# Nanobody design against the ascorbate-specific PTS system EIIA component

The target is the ascorbate-specific PTS system EIIA component from unclassified Bacillota.

Target sequence: MLLNEMLSKNHIQVNVEAKDWEKAIDLGGEILLKEKLIELSYIEAVKKTKREIGPYIVIAPGIALSHARPENGVNKTSMSLIQLKNPVKFGHEENDPVKLIFTLATTDNKSHLESLRQLMGVMTESSDMDILFTTKDVDKIVEVINKHS

Starting nanobody, numbered sequentially along the chain: QVQLVESGGGLVQAGGSLRLSCAASRRSSGTHVMAWFRQAPGKEREFVAKILWSLGSTTYGDSVKGRFTISRDKGKNTVYLQMDSLKPEDTAVYYCAAGGLLGSLRKPEGYDYWGQGTQVTVSS

This is the structural model for those sequences.
């Protein structure tokens, strides 16, 4: 599944307010939950794992990949992206604070690895990441996603 | 091709201050994170500080935390290291480095571009 098929324009929000990491995870997950692409248990599984083992989802400076196992409640392979208005601390010594949160829901390991590979392609382009971190225009984010799909 | 040029090194007495500069020739792939490393004679390069170019968020090595400050000026493509309360053990060649988001950011292997280094000597 291509990146632009998982992450459609209506799954992208910019300038989002969240006071803490729990709200930030909730807001990213709610985009998928509203379409029944995931269950509430999926969002709760992400938060539970972070509380138990630490901020495993903070994968690069300023970037979190909110994800759990498919059995925690994935109905369809999908993705959302929120760009926070103000970066939020997740407790990661190297990569805090977080500005971008991708929520990734996949039904199997093959889809999971393919989605990660496509996201890594985006993250290797500094100018594209500058757009994702700073733009208030969702269409510019869509252009970046299409470029890497 | 990114070129990094350090300046501002020199001799200073313990307790003193120095400010290092690192000018980057341009932005490109692999310049999203800027960092300072240092190398004392007979030792491996040690992580000093890094800054995320877009957001300005910073991380410091334990031995310099609270004494050193990394910052950047986007308009000049320049990163700075303000070094306060200097100690003899801070004596080293200081290197500017640039890398992408996905590297090992506390290790030299995480950085693609390096300056030639500038000597800092702290006398007792």
């Amino acid at each position: 599944m291509l990146l632009n098929e998982m992450l459609s324009k209506n799954h992208i929000q910019v300038n989002v307010e969240a006071k803490d990491w729990e709200k930030a995870i909730d807001l990213g997950g709610e985009i998928l939950l509203k379409e029944k692409l995931i269950e509430l248990s999926y969002i709760e599984a992400v938060k539970k794992t972070k509380r138990e083992i630490g901020p495993y989802i903070v994968i690069a400076p300023g970037i979190a990949l909110s994800h759990a196992r498919p059995e925690n409640g994935v109905n369809k392979t999908s993705m959302s992206l929120i760009q926070l208005k103000n970066p939020v601390k997740f407790g990661h010594e190297e990569n805090d604070p977080v500005k971008l949160i991708f929520t990734l829901a996949t039904t199997d390991n093959k889809s999971h690895l393919e989605s990660l590979r496509q996201l890594m392609g985006v993250m290797t382009e500094s100018s594209d990441m500058d757009i994702l971190f700073t733009t208030k225009d969702v269409d510019k984010i869509v252009e970046v996603i299409n470029k890497h799909s | 091709q990114v070129q990094l040029v350090e300046s501002g090194g020199g001799l200073v007495q313990a307790g003193g201050s120095l400010r290092l500069s690192c000018a980057a020739s341009r932005r490109s792939s692999g310049t999203h994170v800027m960092a300072w490393f240092r190398q004392a004679p007979g030792k491996e390069r040690e992580f000093v500080a890094k800054i995320l170019w877009s957001l300005g968020s910073t991380t410091y090595g334990d031995s310099v935390k609270g004494r050193f400050t990394i910052s950047r000026d986007k308009g000049k493509n320049t990163v700075y290291l303000q070094m306060d309360s200097l100690k003899p053990e801070d004596t080293a060649v200081y290197y500017c480095a640039a890398g992408g988001l996905l590297g090992s950011l506390r290790k030299p292997e995480g950085y693609d571009y390096w300056g030639q280094g500038t000597q800092v000597t702290v006398s007792s």

All structures and binding effects described here are computed by a model, not measured.

## Side-chain contacts of CDR2 and CDR3

The first variant, Leu55Gly in the binder's CDR2, ranks lower than the starting design. Leu55 lies against target Lys99 and Phe133, whereas the glycine variant cannot be placed reliably on the target. Losing the side chain probably removes useful nonpolar contact with the phenyl ring and the lysine's hydrocarbon stem.

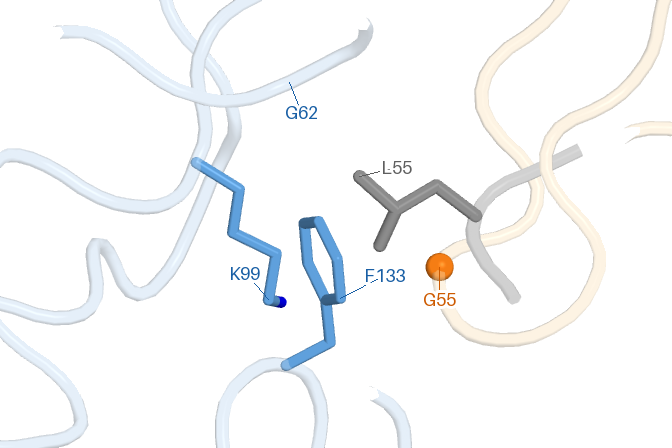
Leu55Gly near target Gly62, Lys99 and Phe133, with the old side chain in gray, the new in orange and target residues in blue. These views use one predicted model apiece and draw its polar contacts as dashes; the discussion ignores those that don't recur across predictions.

Leu105Phe, in CDR3, leaves the ranking essentially unchanged. Like leucine, phenylalanine rests on target Pro61. It adds a backbone hydrogen bond to target Glu94, but binder Arg106 loses its salt bridge to that glutamate, and the two effects may cancel. The starting design remains the running best.

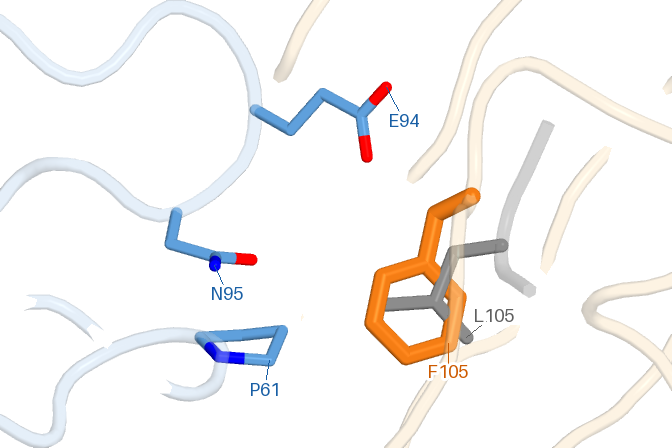
Leu105Phe beside target Pro61, Glu94 and Asn95.

Together, Thr31Glu in CDR1 and Ser57Arg in CDR2 are computed to be unfavorable. Originally Thr31 grazes target Ser126 and Ser57 sits against target Pro97; the variant has no dependable binding geometry. Either long, charged side chain could be hard to accommodate, and their effects cannot be separated.

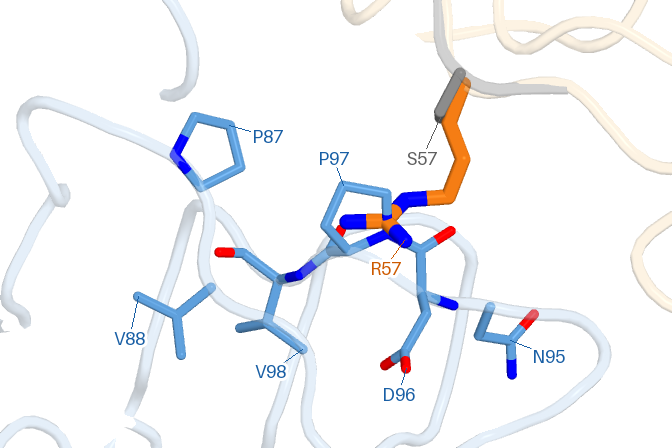
Ser57Arg, laid onto the earlier design's pose, near target Pro87, Asp96 and Pro97.

With Leu105Ser and Asp112Lys, both in CDR3, the design ranks higher and becomes the running best. Serine gives up the leucine's contact with target Pro61 and only brushes target Glu94. Position 112 makes no persistent contact before or after, and binder Arg27 loses its salt bridge to target Asp130. These contacts do not explain the gain, though they suggest that a hydrophobic residue at 105 is dispensable.

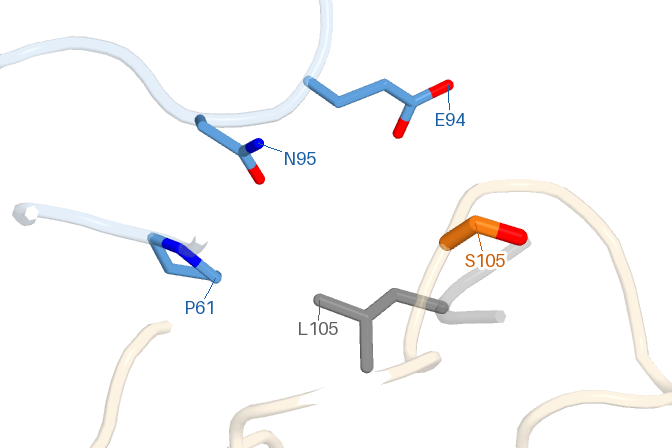
Leu105Ser beside target Pro61, Glu94 and Asn95.

The variant combining Ser57Ala and Leu102Val is expected to be a much weaker binder. In the running best, Ser57 meets target Pro97 and CDR3's Leu102 lies against target Met123; after the substitutions, the model finds no convincing arrangement. The shorter valine may fail to reach the methionine, although losing the serine hydroxyl could also matter.

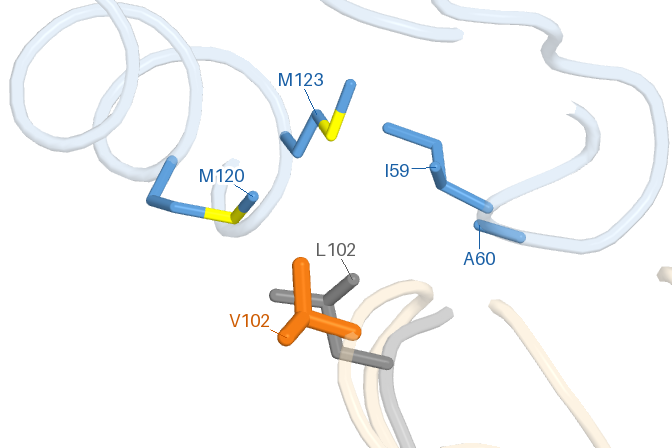
Leu102Val near target Ala60, Met120 and Met123.

## CDR1 and CDR2 around target Ser126, Asp130 and Phe133

His32Asn, in CDR1, improves the modelled interface and is carried forward. Asparagine keeps the histidine's contact with target Ser126, and neighboring binder Val33 now reaches target Pro61. Replacing the ring with a smaller side chain may let the loop settle closer.

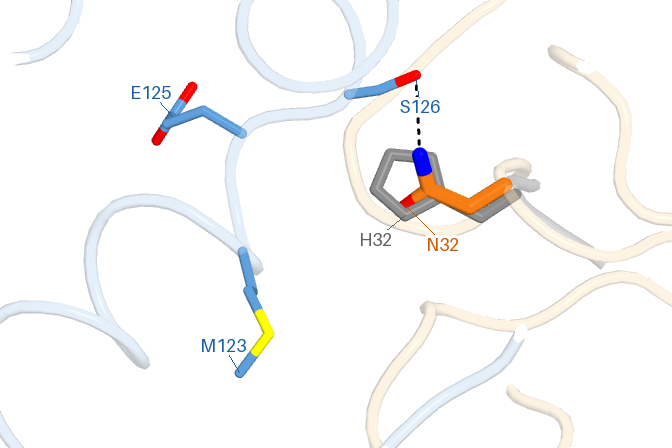
His32Asn near target Met123, Glu125 and Ser126.

Ser54Glu ranks far lower than the running best. This CDR2 serine hydrogen-bonds to target Asp130 while nestling against target Phe133, and with glutamate the complex is no longer predicted with confidence. A likely reason is that a small hydrogen-bond donor gives way to a longer, negative side chain facing another carboxylate.

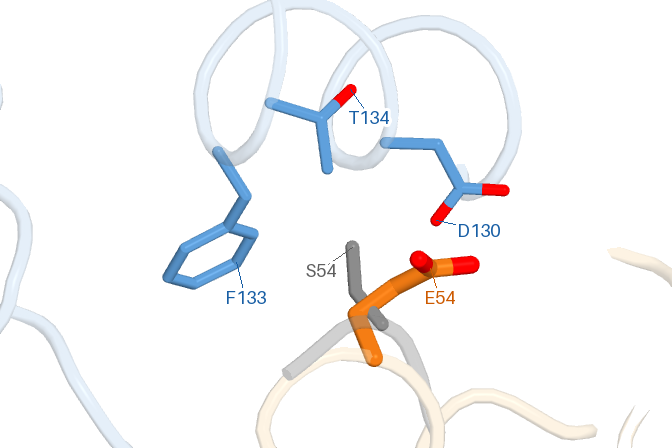
Ser54Glu beside target Asp130, Phe133 and Thr134.

Pairing Arg27Gly in CDR1 with Lys50Thr in CDR2 is computed to be strongly unfavorable. Arg27 has no lasting target contact at this stage, but Lys50 lies along target Glu94 and hydrogen-bonds to its backbone. The variant's placement is uncertain. Threonine is probably too short to replace the lysine, although glycine at 27 may also loosen CDR1.

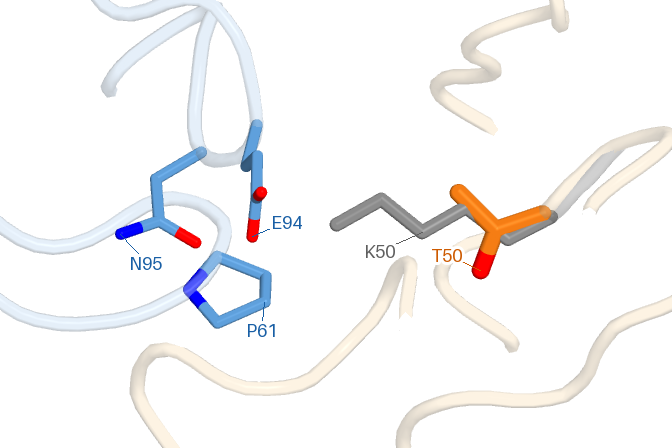
Lys50Thr, laid onto the earlier design's pose, near target Pro61, Glu94 and Asn95.

The modelled interface deteriorates sharply with Asn32Tyr and Ser105Pro. Beforehand, Asn32 contacts target Ser126 and Ser105 skims target Glu94; afterward, no reliable complex emerges. Tyrosine may crowd the space at 32, or proline may distort the CDR3 backbone.

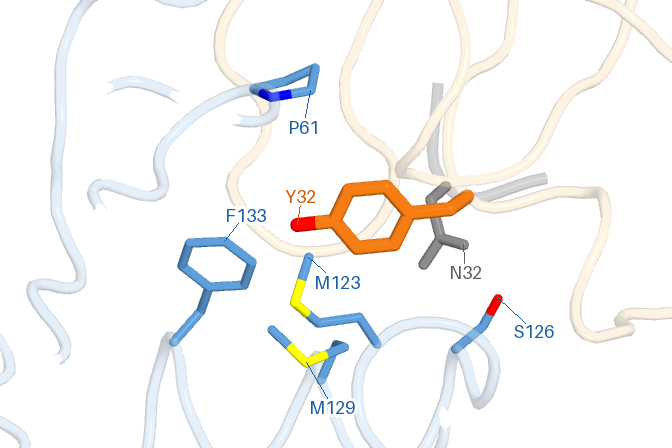
Asn32Tyr near target Pro61, Ser126 and Met129.

Arg27Gly with Leu55Lys ranks far lower. Arg27 is not steadily engaged, whereas Leu55 covers target Lys99 and Phe133, and the variant has no well-defined position on the target. Lysine at 55 would bring a positive charge to a greasy contact beside another lysine. However, Arg27Gly is shared with the Lys50Thr variant and could contribute to both losses.

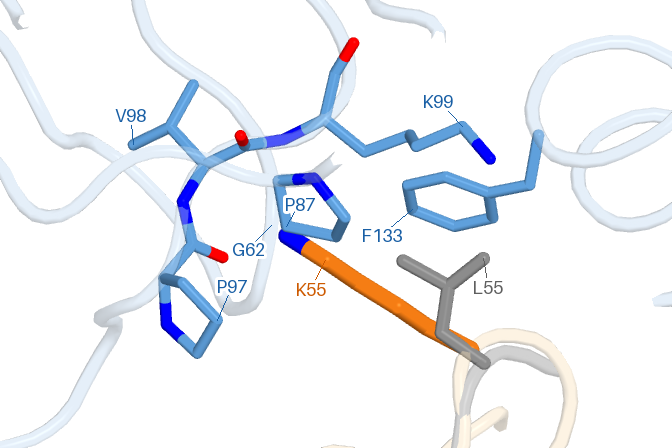
Leu55Lys, laid onto the earlier design's pose, near target Pro97, Lys99 and Phe133.

A variant carrying Leu52Ala and Ser54Asp, both in CDR2, is expected to bind much more weakly. The starting contacts are Leu52 with target Pro61 and Ser54 with target Asp130 and Phe133, and the new contacts cannot be modelled with confidence. Alanine offers less nonpolar surface, while aspartate plausibly repels Asp130, as glutamate may. Either could account for the drop.

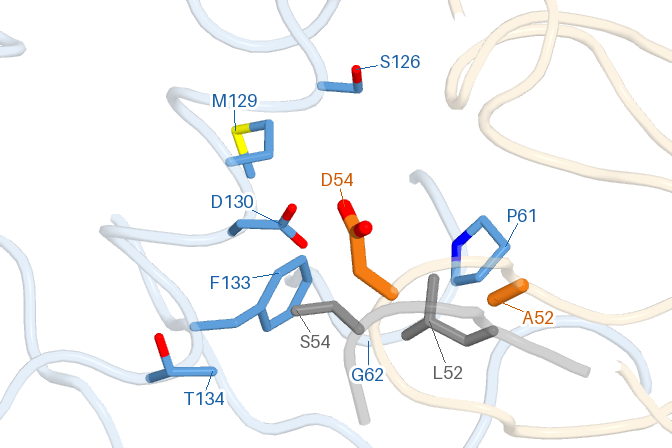
Ser54Asp and Leu52Ala near target Pro61, Asp130 and Phe133.

## CDR3 at the target's Glu94 loop

Ser105Phe with Arg106Ser ranks about level with the running best and is not kept. Phenylalanine turns a glancing contact with target Glu94 into a backbone hydrogen bond and also meets target Pro61. At 106, the arginine's contact with Glu94 and hydrogen bond to the target Glu93 backbone give way to a serine hydrogen bond with Glu94. Elsewhere, binder Ser29 bonds to the target Thr124 backbone and binder Val33 leaves Pro61. The exchanges appear to balance.

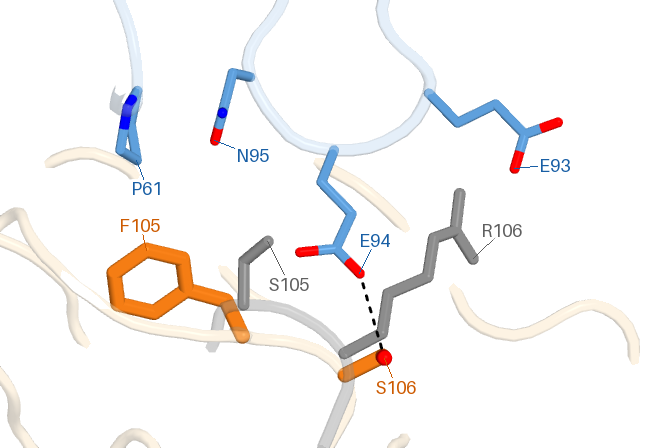
Ser105Phe and Arg106Ser beside target Pro61, Glu93 and Glu94.

## CDR1 and CDR2 at the target's helical face

Ser29Arg in CDR1 and Leu55Ile in CDR2 are computed to be favorable, giving a new running best. Ser29 only brushes target Thr124 and Ser126, but the longer, positive arginine forms a salt bridge with target Glu125. Isoleucine preserves the contacts with target Lys99 and Phe133, and binder Thr31 gains a backbone hydrogen bond to Ser126. The charge pairing is a plausible source of the gain, though neither substitution is tested alone.

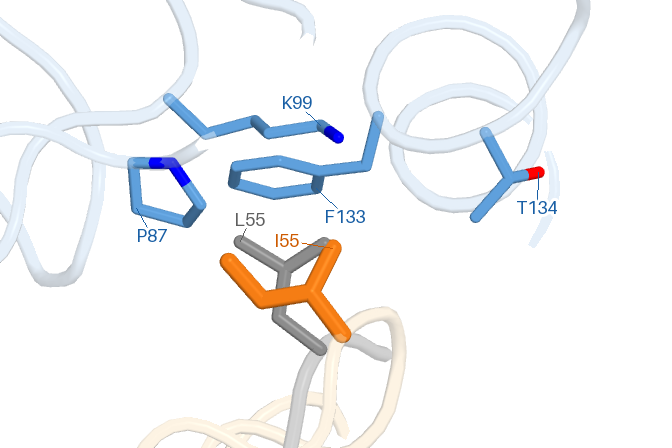
Leu55Ile near target Pro87, Lys99 and Phe133.

With Arg29Tyr and Ile55Trp, the modelled interface deteriorates greatly. Tyrosine forfeits the salt bridge to target Glu125 and merely grazes target Ser126. Tryptophan spreads beyond target Lys99 and Phe133 onto Pro87 and Pro97. Meanwhile, binder Val33 and Ser57 lose target Pro61 and Pro97, respectively, and framework Lys74 loses a salt bridge to target Asp130. The bulky indole may displace its neighbors, though the missing arginine could matter as much.

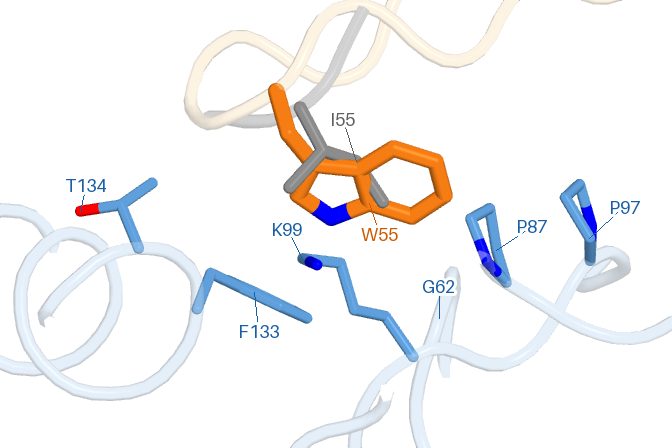
Ile55Trp near target Pro87, Pro97, Lys99 and Phe133.

The CDR1 pair Ser28Gly and Asn32Ile ranks far higher, and both substitutions are carried forward. Glycine retains the backbone hydrogen bond to target Ser126, which needs no side chain. Where Asn32 had come to hydrogen-bond with Ser126, isoleucine instead lies against the nonpolar target Pro61 and Met129.

The surrounding loop also engages more closely: binder Arg27 meets Ser126 and regains its salt bridge to target Asp130, and binder Gly30 bonds backbone to backbone with target Thr124. On the binder, Ser54 loses some contact with Asp130, Lys74 loses its salt bridge there, and Leu101 leaves Pro61. Hydrophobic burial at 32 and backbone freedom at 28 may both contribute.

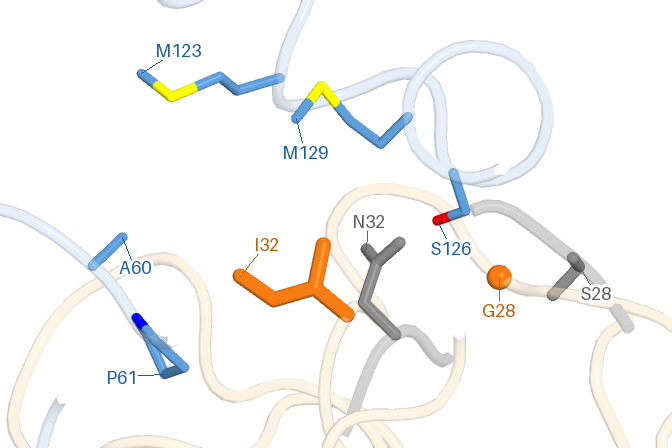
Asn32Ile and Ser28Gly near target Pro61, Ser126 and Met129.

Ser54Val is expected to make a much weaker binder. Valine touches target Asp130, Phe133 and Thr134 but cannot supply the serine's hydrogen bond to Asp130. Binder Leu52 also loses Phe133, while binder Ser105 gains a bond to the target Glu94 backbone. Since an uncharged replacement fares poorly too, repulsion is not the whole story at 54: the site seems to favor a small hydroxyl-bearing residue.

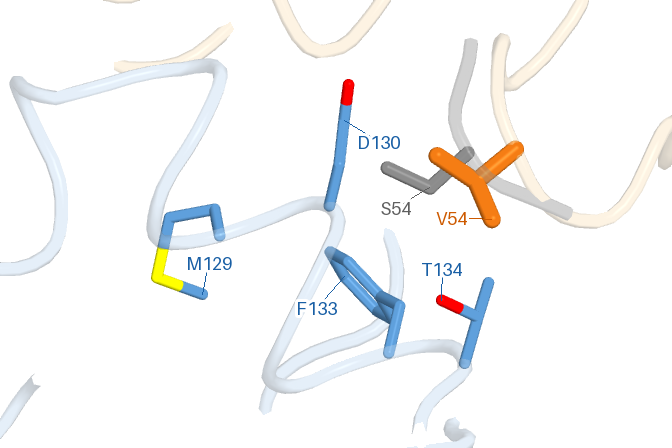
Ser54Val beside target Asp130, Phe133 and Thr134.

## CDR2 and CDR3 around target Pro61

Leu52Phe is computed to be roughly neutral, so leucine stays. Both side chains contact target Pro61, but the ring exchanges the leucine's contact with target Phe133 for Asn95 and Asp96. The position apparently has room for a larger hydrophobic residue without benefiting from it.

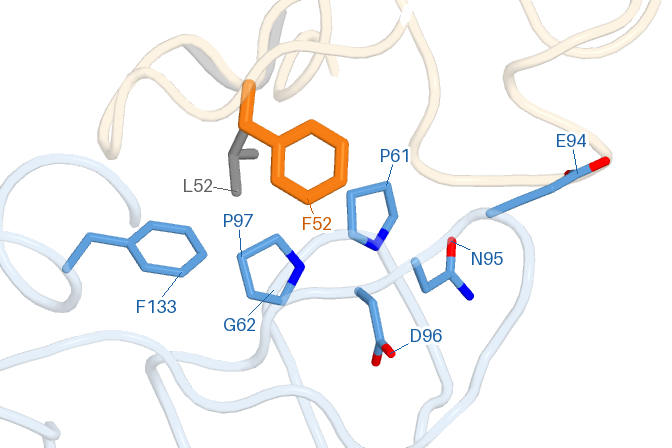
Leu52Phe near target Pro61, Asn95, Asp96 and Phe133.

Ser105Val with Arg106Tyr ranks far lower. Serine lightly touches target Pro61, Glu94 and Asn95, whereas valine presses against Pro61 and makes a backbone hydrogen bond to Glu94. Tyrosine keeps the arginine's contact with Glu94, extends to target Glu93 and bonds to its backbone.

Binder Leu101 gains target Pro61 and Met129, but CDR1 shifts: Ile32 loses Pro61 and gains target Ser126, Arg27 loses Ser126, and Gly30 loses its bond to target Thr124. The CDR3 gains may therefore come at the expense of CDR1. Loss of the positive charge at 106 is a less convincing explanation, since the earlier variant with Arg106Ser holds its rank.

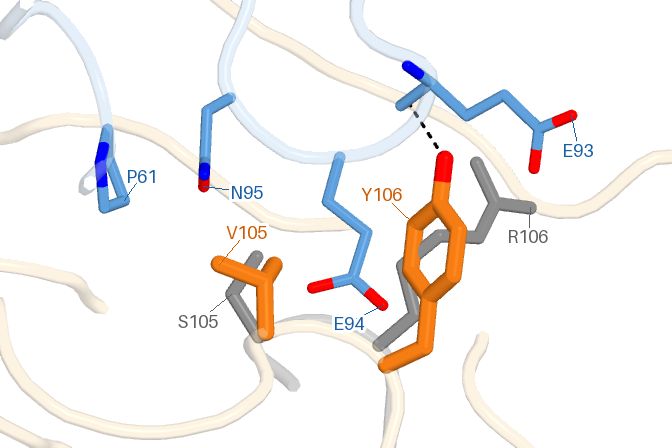
Ser105Val and Arg106Tyr beside target Pro61, Glu93 and Glu94.

## The resulting complex

The best design overall carries Ser28Gly, Ser29Arg, His32Ile (by way of asparagine), Leu55Ile, Leu105Ser and Asp112Lys. It ranks far higher than the start, and its interface is predicted with confidence.

Final sequence: QVQLVESGGGLVQAGGSLRLSCAASRRGRGTIVMAWFRQAPGKEREFVAKILWSIGSTTYGDSVKGRFTISRDKGKNTVYLQMDSLKPEDTAVYYCAAGGLLGSSRKPEGYKYWGQGTQVTVSS

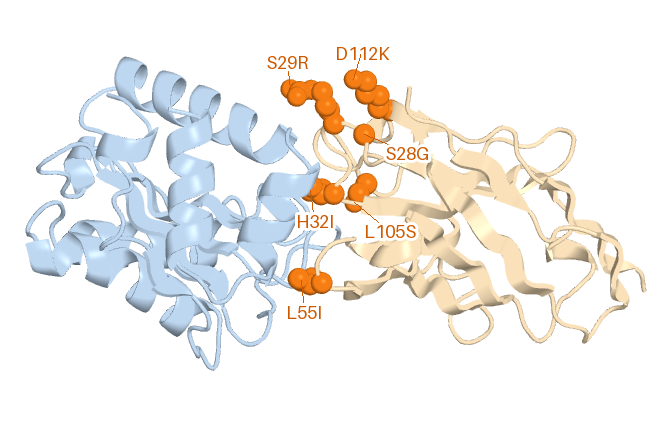
The whole final complex, with the target in pale blue, the binder in pale orange and side chains that differ from the start as orange spheres.

## What the target wants from a binder

The predictions favor a CDR1 that follows the target's surface from Thr124 to Asp130. Binder Gly28, Gly30 and Thr31 supply backbone hydrogen bonds to Thr124 and Ser126, while Arg27 and Arg29 pair with Asp130 and Glu125. Aliphatic residues at binder positions 32 and 33 cover target Pro61, with Ile32 also reaching Met129.

In CDR2, the clearest preference is for serine at 54, donating a hydrogen bond to target Asp130. Position 55 suits leucine or isoleucine against target Lys99 and Phe133, and position 52 accepts leucine or phenylalanine against Pro61. The favored design retains Lys50 at the target Glu94 backbone and Ser57 at Pro97.

In CDR3, Leu101 and Leu102 occupy the methionine-rich patch around target Met120 and Met123, and Ser104 and Arg106 meet Glu94. Position 105 tolerates several side chains.

The predictions argue against acidic residues or valine at binder position 54, and against glycine at 55. Evidence from paired substitutions also suggests, less firmly, avoiding lysine or tryptophan at 55, tyrosine at 29 or 32, proline at 105, and shorter side chains at 27, 50, 52 or 102. Added contacts are not favored when they come with the loss of a well-placed hydrogen bond or the displacement of a neighboring loop.